The target was the plasmid stabilization system protein from Cyanophyceae.

Target sequence: MTKQIVITPKASLDIDEYFAYIAQENPETALLFFDSVRETFAQLARTPGMGSRYPLDNLSLQGLRKWAVKGFKKYLIFYFEGDETIEVVGFSMLGKI

Starting nanobody, numbered sequentially along the chain: EVQLVESGGGVVQPGRSLRLSCAASGFTFRYYTMHWVRQAPGKGLEWIGNIWRDGTTNYNPSLKSLVTISRDDSTNTLYLQMNSLRAEDTAIYYCARQLYEGASDPGSLGYFDSWGKGTLVTVSS

Folding the sequences together gives this model.
């Protein structure tokens, strides 16, 4: 059962900023990052439960999951699993200040 | 139906400038980050740059001094200005729409969910 990916404004901004960041070092890698993000979204839409639950005390963040971008292990996707949707709420790079 | 139509390509002499256009229809253009990419004969795709919804531009570092991307949201048109053209700039030039926030299509190719047909630029002496 494939769920629909819904990308929040914050997640969209994160994608733009990380693409630009990677492109300054290597534009070909930035294009690969885009492809990997879409491949990872497709995987989450098919099997959303594979992402690790993020243990939080904040009730508003209950059910938050994380999953690494395929081939870009330092970049995590943060999302909630809904009944018919996967709501992508942000991206973060491990070790970012 | 989403459509992106590039124009302005052709044969130009080295050292000349060229402005490419991309006419967008079938979607709310002002909400999308838009990109220019190109493909030279027998080569892979090369990212030229993008422009965000707010007009912020980002460029391939190797092309930054030669190109300028702009957008006109009132006419739904994306532009690529290229200066001091060289033979190595011979390529098919494509405009591409980045995936819109709030929606997705898992069957789309990469994070660009729509592409134009391309316009050929040939730089020849």
């Amino acid at each position: 059962m494939t769920k629909q990916i819904v990308i929040t404004p914050k997640a969209s901004l994160d994608i733009d900023e990380y693409f630009a960041y990677i492109a300054q070092e290597n534009p070909e890698t930035a294009l690969l990052f885009f492809d990997s993000v879409r491949e990872t979204f497709a995987q989450l839409a098919r099997t959303p439960g594979m992402g690790s639950r993020y243990p939080l005390d904040n009730l508003s963040l209950q059910g938050l999951r994380k999953w690494a971008v395929k081939g870009f292990k330092k970049y995590l996707i943060f999302y909630f699993e809904g009944d018919e949707t996967i709501e992508v709420v942000g991206f973060s790079m491990l070790g970012k200040i | 139906e989403v459509q992106l139509v590039e124009s302005g390509g052709g044969v130009v002499q080295p050292g000349r400038s060229l402005r490419l256009s991309c006419a967008a229809s079938g979607f709310t253009f002002r909400y999308y980050t838009m990109h220019w990419v190109r493909q030279a004969p027998g080569k892979g795709l090369e990212w030229i740059g993008n422009i965000w919804r707010d007009g912020t531009t980002n460029y391939n570092p190797s092309l930054k001094s030669l190109v300028t991307i702009s957008r006109d949201d009132s006419t739904n048109t994306l532009y690529l200005q290229m200066n001091s053209l060289r033979a190595e700039d011979t390529a098919i030039y494509y405009c591409a729409r980045q995936l819109y926030e709030g929606a997705s299509d898992p069957g789309s190719l990469g994070y660009f969910d729509s592409w134009g047909k391309g316009t050929l630029v040939t730089v020849s002496s």

Nothing was measured experimentally; all structures and binding effects were computational predictions.

## Round 1: Asn50, Ser108, Tyr111

The starting binder, the first incumbent, received p.Asn50Arg, p.Ser108Gln and p.Tyr111Ala. Its Asn50 had grazed target Phe19, Ser108 had hydrogen-bonded to target Arg38, and Tyr111 had rested against target Ile15, Phe34, Val37 and Arg38. Predicted binding was far weaker. No reliable pose emerged; removing an aromatic ring from a largely nonpolar patch was one plausible cause.

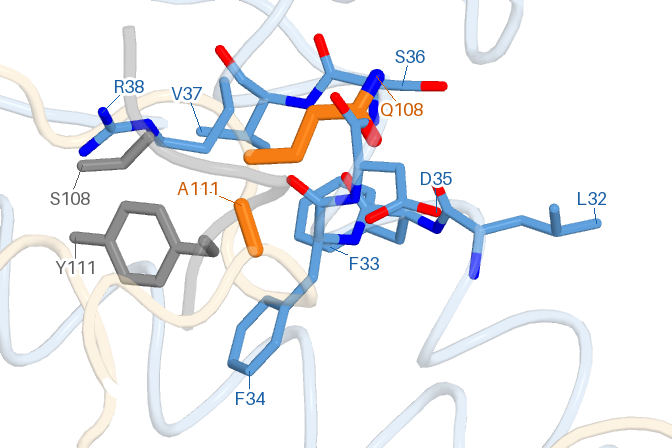
Changes p.Tyr111Ala and p.Ser108Gln on the incumbent's pose, with old side chains gray, new ones orange and target residues, including Phe34, Val37 and Arg38, blue. These views use one predicted model apiece and draw its polar contacts as dashes; the description keeps to bonds found in a majority of the models.

## Round 2: Thr33, Gly102, Tyr111

Here p.Tyr111Ala came with p.Thr33Pro and p.Gly102Tyr. Binder Thr33 and Gly102 had only brushed target Asp16 and Ile7, respectively. The variant scored far below the incumbent and could not be placed dependably. The missing Tyr111 ring was again suspect, although both other changes also restricted backbone freedom.

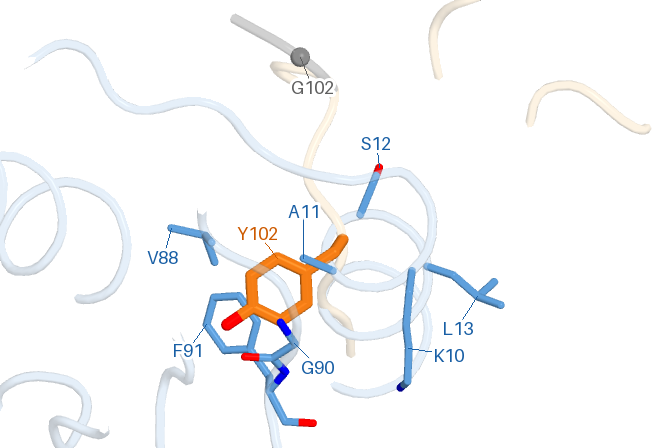
Change p.Gly102Tyr on the incumbent's pose, near target Ala11, Ser12 and Leu13.

## Round 3: Thr33, Gln98

Changes p.Thr33Tyr and p.Gln98Ala altered two neighbours of target Asp16. Binder Thr33 had skimmed it, while Gln98 had hydrogen-bonded to it and contacted target Phe34. The result was a large predicted loss. Without a credible pose, crowding by tyrosine could not be distinguished from the removal of glutamine's contacts.

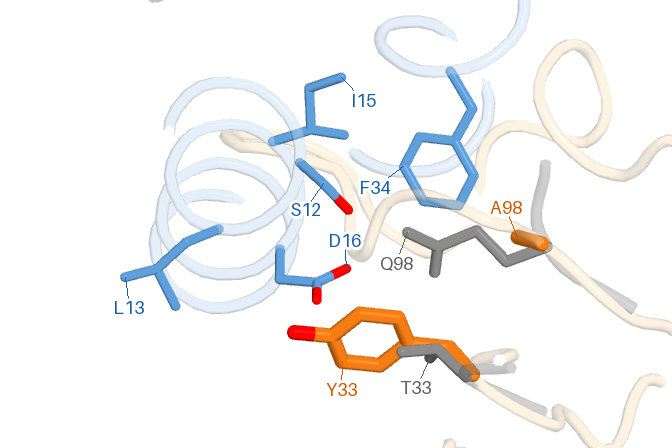
Changes p.Gln98Ala and p.Thr33Tyr on the incumbent's pose, beside target Asp16 and Phe34.

## Round 4: Gln98, Leu99, Gly110

The binder's CDR3 loop took p.Gln98Ser, p.Leu99Phe and p.Gly110Arg. Gln98 had engaged target Asp16 and Phe34, Leu99 had leaned on target Arg38, and Gly110 had grazed target Asp35 and Arg38. Predicted binding was far stronger, and this variant became the incumbent.

In a shifted pose, Phe99 lay against target Ile7, Ser12, Ile15 and Phe34. Ser98 scarcely reached target Asp16, but binder Thr33 now engaged it, and binder Tyr100 gained contact with target Pro9 and a backbone hydrogen bond to Ser12. A ring bridging nonpolar groups from a strand and helices probably helped, although no change was tested alone. The gain came despite lost packing at binder His35 and a like-charge approach between binder Arg110 and target Arg38.

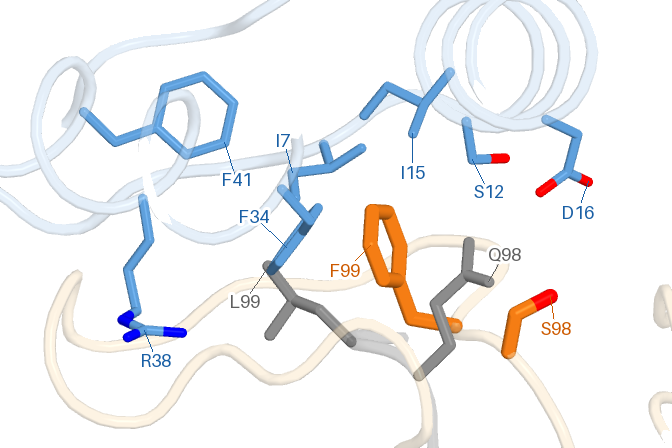
Changes p.Leu99Phe and p.Gln98Ser among target Ile7, Ile15, Asp16 and Phe34.

## Round 5: Asn58, Pro106, Leu109

The next changes were p.Asn58Gln, p.Pro106Gln and p.Leu109Glu. Asn58 had touched target Ala20, and Pro106 target Thr2, Ile5, Phe41, Ala42 and Ala45. Leu109 had nestled among target Ile5, Ile7, Phe34, Arg38 and Phe41, with a backbone hydrogen bond to Arg38. The set was predicted to be severely damaging. Gln106 found no lasting partner, and Gln58 and Glu109 made only glancing contacts. Polar and charged groups probably suited this greasy surface poorly.

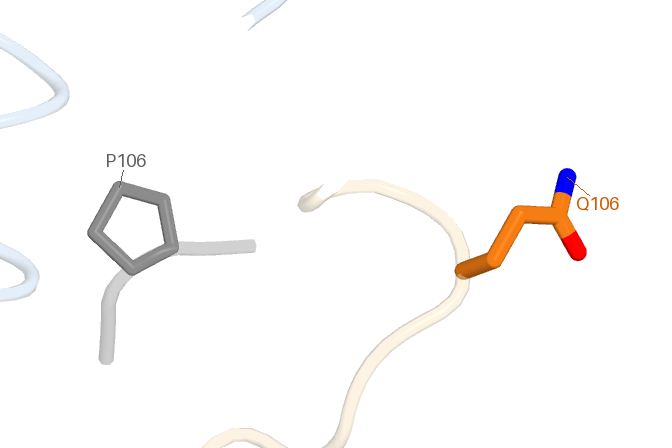
Change p.Pro106Gln, with the incumbent laid onto the variant's pose and no target residue near enough to draw.

## Round 6: His35, Tyr100, Leu109

This round combined p.His35Trp, p.Tyr100Met and p.Leu109Asn. His35 had brushed target Phe19, Tyr100 had met target Pro9 and Ser12, and Leu109 had covered the patch around target Phe41. The combination scored far below the incumbent. Its placement was uncertain, but a polar replacement for Leu109 may again have sacrificed hydrophobic packing.

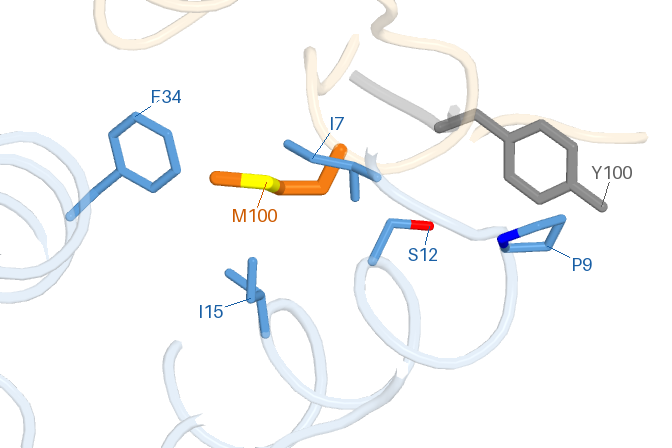
Change p.Tyr100Met on the incumbent's pose, near target Pro9 and Ser12.

## Round 7: Thr33, Glu101

Before p.Thr33Val and p.Glu101Pro, Thr33 had hydrogen-bonded to target Asp16 and Glu101 had rested on target Pro9. The pair was predicted to weaken binding greatly, and no trustworthy pose was available to explain why. Valine lacks threonine's hydroxyl, and proline may have forced an unsuitable turn in CDR3.

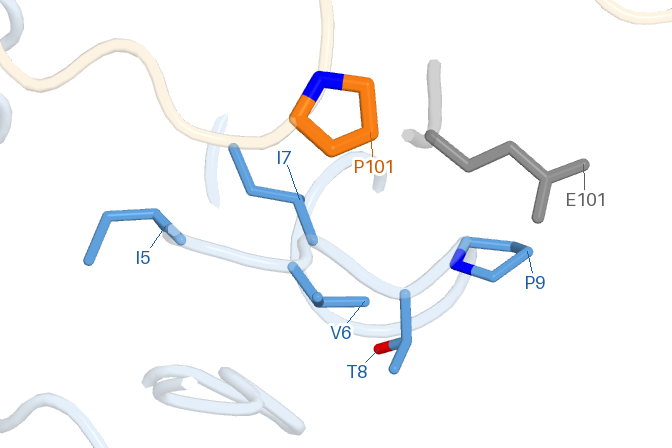
Change p.Glu101Pro on the incumbent's pose, alongside target Ile7, Thr8 and Pro9.

## Round 8: Thr33, Gly107

Changes p.Thr33His and p.Gly107Glu replaced a hydrogen-bond partner of target Asp16 and a glycine at the edge of target Arg38. A large predicted loss followed. His33 touched target Asp16 without the hydrogen bond, and backbone bonds to target Gln24 and Ser12 disappeared. Glu107 formed a salt bridge with target Arg46, apparently too little compensation; exposed ion pairs often yield little because water already solvates both charges.

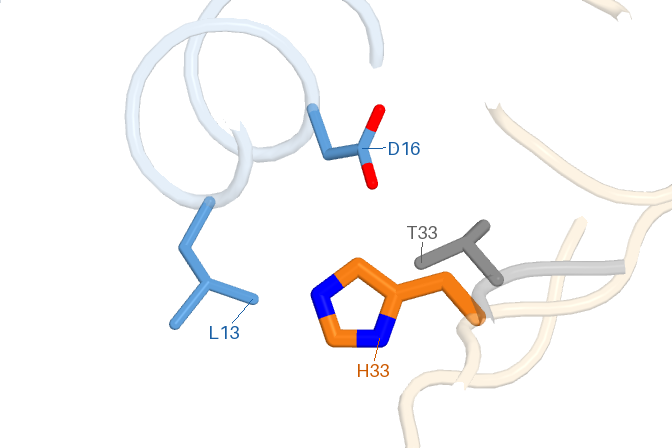
Change p.Thr33His beside target Leu13 and Asp16.

## Round 9: Asn58, Tyr100

With p.Asn58Val and p.Tyr100Phe, the binder changed its contact with target Ala20 and the ring lying on target Pro9. Predicted binding was weaker. Val58 reached target Ala20 and Gln24, but binder Tyr59 lost its backbone bond to the latter. Phe100 moved onto target Ile7, Ser12, Ile15 and Phe34, while binder Phe99 relinquished Ser12 and Ile15. The adjacent rings may have competed for one site.

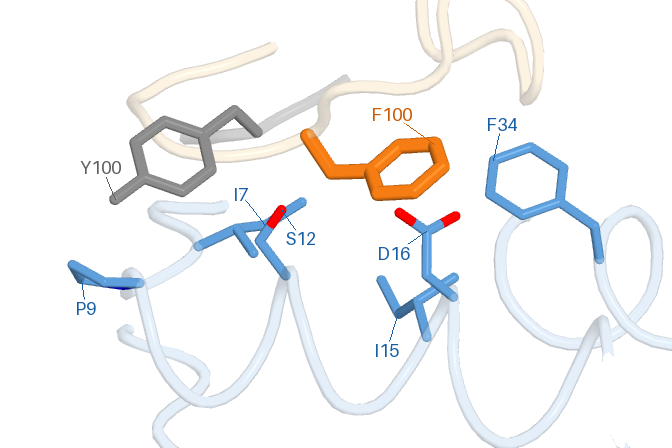
Change p.Tyr100Phe among target Ile7, Pro9, Ile15 and Phe34.

## Round 10: Asn58, Tyr100, Ser104

The changes were p.Asn58Tyr, p.Tyr100Arg and p.Ser104Thr. Asn58 and Tyr100 had contacted target Ala20 and Pro9, respectively, and Ser104 had paired backbone to backbone with target Ile5. The variant scored below the incumbent. Tyr58 retained its contact, and Thr104 kept the pairing while adding packing against target Ile5 and Ile7. Arg100, however, merely grazed target Ser12, and the bond to target Gln24 vanished. These losses perhaps outweighed the added packing.

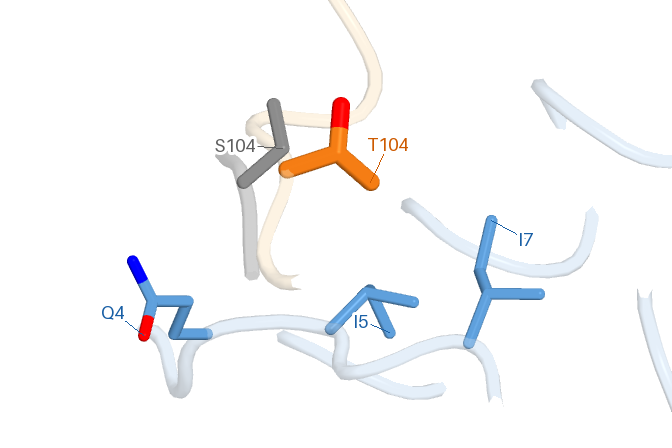
Change p.Ser104Thr beside target Gln4, Ile5 and Ile7.

## Round 11: Thr33, Trp52, Glu101

This variant carried p.Thr33Val, p.Trp52Gly and p.Glu101Gly. Thr33 had bonded to target Asp16, Trp52 had covered target Asp16 and Glu17, and Glu101 had touched target Pro9. Together the changes were predicted to be damaging. Val33 kept packing but no hydrogen bond, Gly52 had no persistent contact, and Gly101 skimmed target Ile5 and Ile7. Losing both hydroxyl and indole beside the acidic helix was a likely cost.

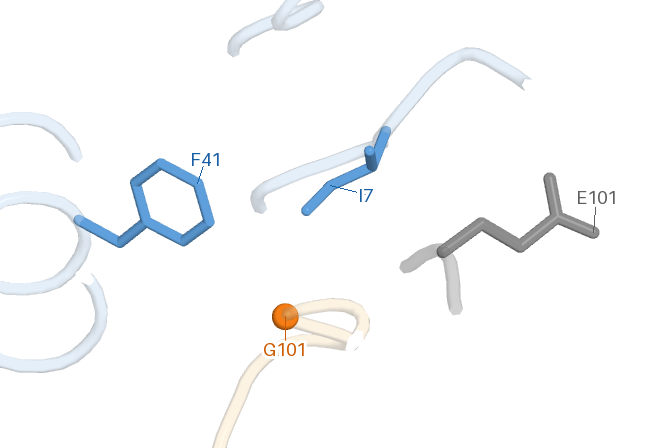
Change p.Glu101Gly near target Ile7 and Phe41, with the incumbent laid onto the variant's pose.

## Round 12: Glu101, Gly102

Next, p.Glu101Gly was paired with p.Gly102Ser. Glu101 had lain against target Pro9, and Gly102 had shared a main-chain hydrogen bond with target Ile7. The pair brought a predicted gain, and both changes passed into the new incumbent.

Ser102 preserved that bond and added packing against target Ile7. Gly101 took over the backbone bond to target Ser12 from binder Tyr100, which now also reached target Leu13. Moving the flexible glycine by one position may have let the loop settle more closely, though the two contributions were not separated.

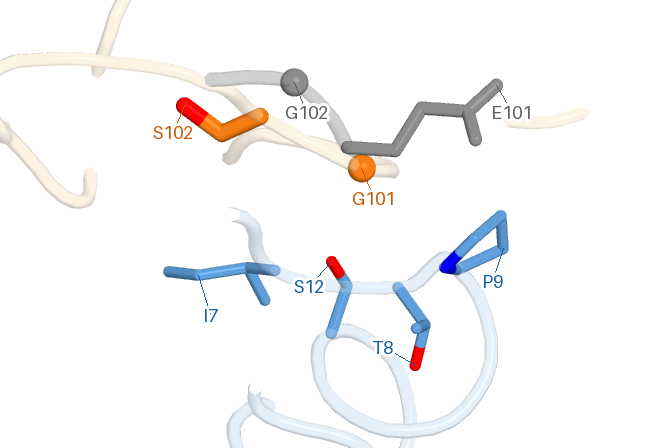
Changes p.Glu101Gly and p.Gly102Ser along target Ile7, Thr8, Pro9 and Ser12.

## Round 13: Ser98, Ala103

Changes p.Ser98Tyr and p.Ala103Ser affected lightly engaged residues, Ser98 near target Asp16 and Ala103 near target Gln4, Ile5 and Val6. They were predicted to be tolerated, scoring about level with the incumbent, which was retained. The pose shifted: Tyr98 contacted target Phe34 and hydrogen-bonded to its backbone, and Ser103 met target Arg38. Binder Phe99 left target Ile7 and Ser12, so gains and losses seemingly cancelled.

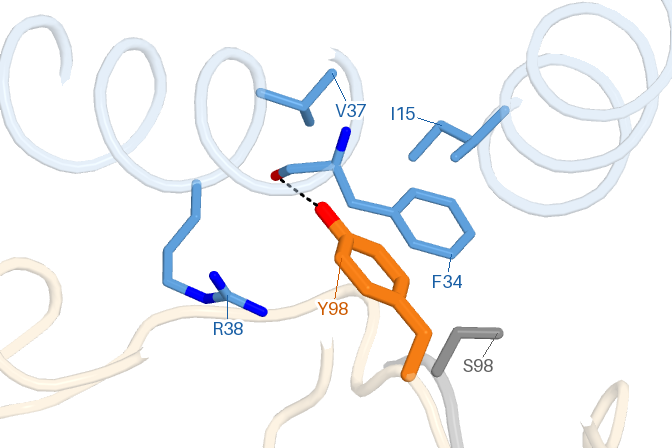
Change p.Ser98Tyr near target Ile15, Phe34 and Arg38, with the incumbent laid onto the variant's pose.

## Round 14: Arg53, Tyr100, Tyr111

The binder received p.Arg53Tyr, p.Tyr100Phe and p.Tyr111Ala. Arg53 had brushed target Leu13, and Tyr100 had covered target Pro9 and Leu13. Tyr111 had sat against target Ile15, Phe19 and Phe34 while hydrogen-bonding to Asp16. Predicted binding was much weaker. In an altered pose, Tyr53 had no stable partner, and Phe100 and Ala111 made only marginal contacts. Binder Phe99 drifted toward target Arg38 and Phe41, suggesting that the tyrosines had helped position it.

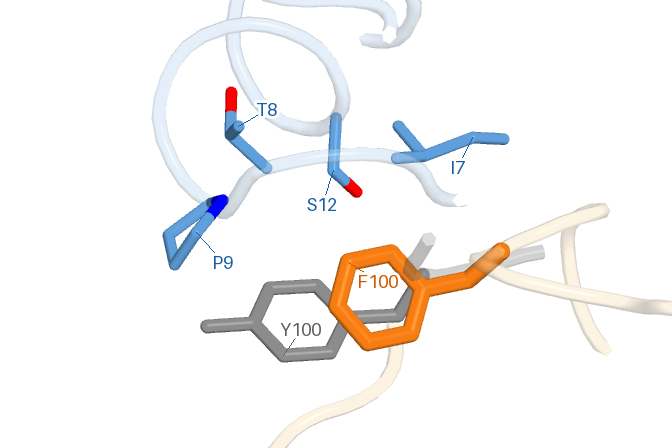
Change p.Tyr100Phe near target Ile7, Pro9 and Ser12, with the incumbent laid onto the variant's pose.

## Round 15: Tyr100, Pro106, Tyr111

Changes p.Tyr100Met, p.Pro106Ser and p.Tyr111Leu replaced the same tyrosines and a proline resting on target Thr2, Ile5 and Ala42. The predicted loss was large. The binder moved, and although Met100 reached target Ile15, Ser106 and Leu111 hardly engaged the target. Hydrophobic character alone apparently could not replace the shapes of these rings or the hydrogen bond from Tyr111.

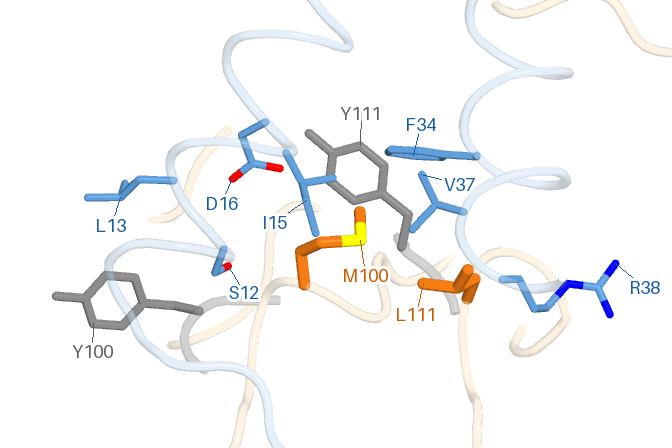
Changes p.Tyr111Leu and p.Tyr100Met among target Leu13, Ile15, Asp16 and Phe34.

## Round 16: Ala103, Arg110, Tyr111

This round joined p.Ala103Arg, p.Arg110Lys and p.Tyr111Asn. Ala103 had skimmed the target strand, Arg110 had approached target Arg38, and Tyr111 had spanned target Ile15, Asp16, Phe19 and Phe34. The set was predicted to weaken binding. Arg103 gained a main-chain bond to target Ile5, and Lys110 only grazed target Arg38. However, Asn111 reproduced none of the tyrosine's contacts, and binder Ser102 lost its bond to target Ile7, which together probably cost more than was gained.

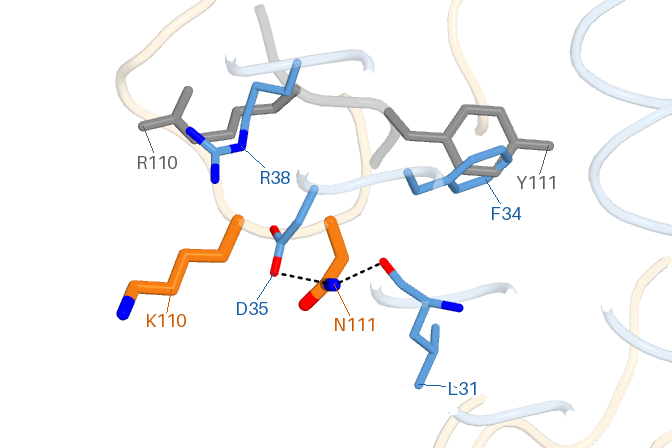
Changes p.Tyr111Asn and p.Arg110Lys near target Phe34, Asp35 and Arg38, with the incumbent laid onto the variant's pose.

## The resulting design

The best design was that of round 12, carrying p.Gln98Ser, p.Leu99Phe, p.Glu101Gly, p.Gly102Ser and p.Gly110Arg. It scored far above the start, and its interface was predicted with confidence.

Final sequence: EVQLVESGGGVVQPGRSLRLSCAASGFTFRYYTMHWVRQAPGKGLEWIGNIWRDGTTNYNPSLKSLVTISRDDSTNTLYLQMNSLRAEDTAIYYCARSFYGSASDPGSLRYFDSWGKGTLVTVSS

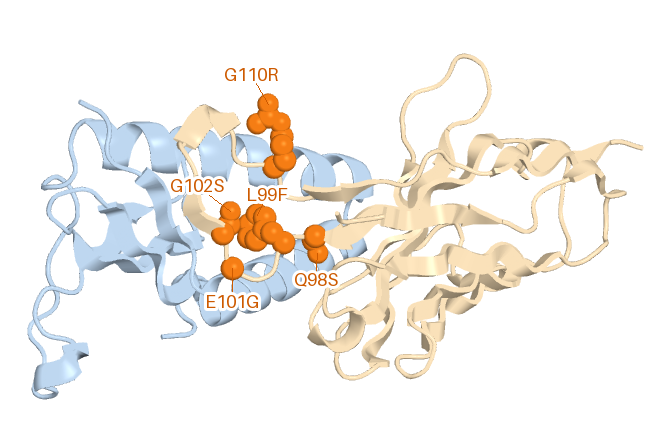
The whole complex, with the target pale blue, the binder pale orange and side chains differing from the start as orange spheres.

## What the predictions favored

The predictions favored a CDR3 that covered the target's nonpolar surface: an aromatic Phe99 against target Ile7, Ile15 and Phe34, an aliphatic Leu109 beside target Phe41, and a compact Pro106 near target Ile5 and Ala42. Tyrosine was preferred at binder position 100, over target Pro9 and Leu13, and at 111, where it combined packing with a hydrogen bond to target Asp16.

Small binder residues supplied the polar fit. Thr33 bonded to target Asp16, Gly101 to target Ser12, and the backbones of Ser102 and Ser104 to the target strand at Ile7 and Ile5. Binder Trp47, Trp52 and Asn58 through Pro61 extended the contact along the target's helices.

Because changes always came in groups, individual preferences remained inferences. With that caution, the predictions argued against polar replacements at binder positions 106 and 109, removal of the Thr33 hydroxyl or the Trp52 ring, and substitution of Tyr100 or Tyr111, even by another hydrophobic residue.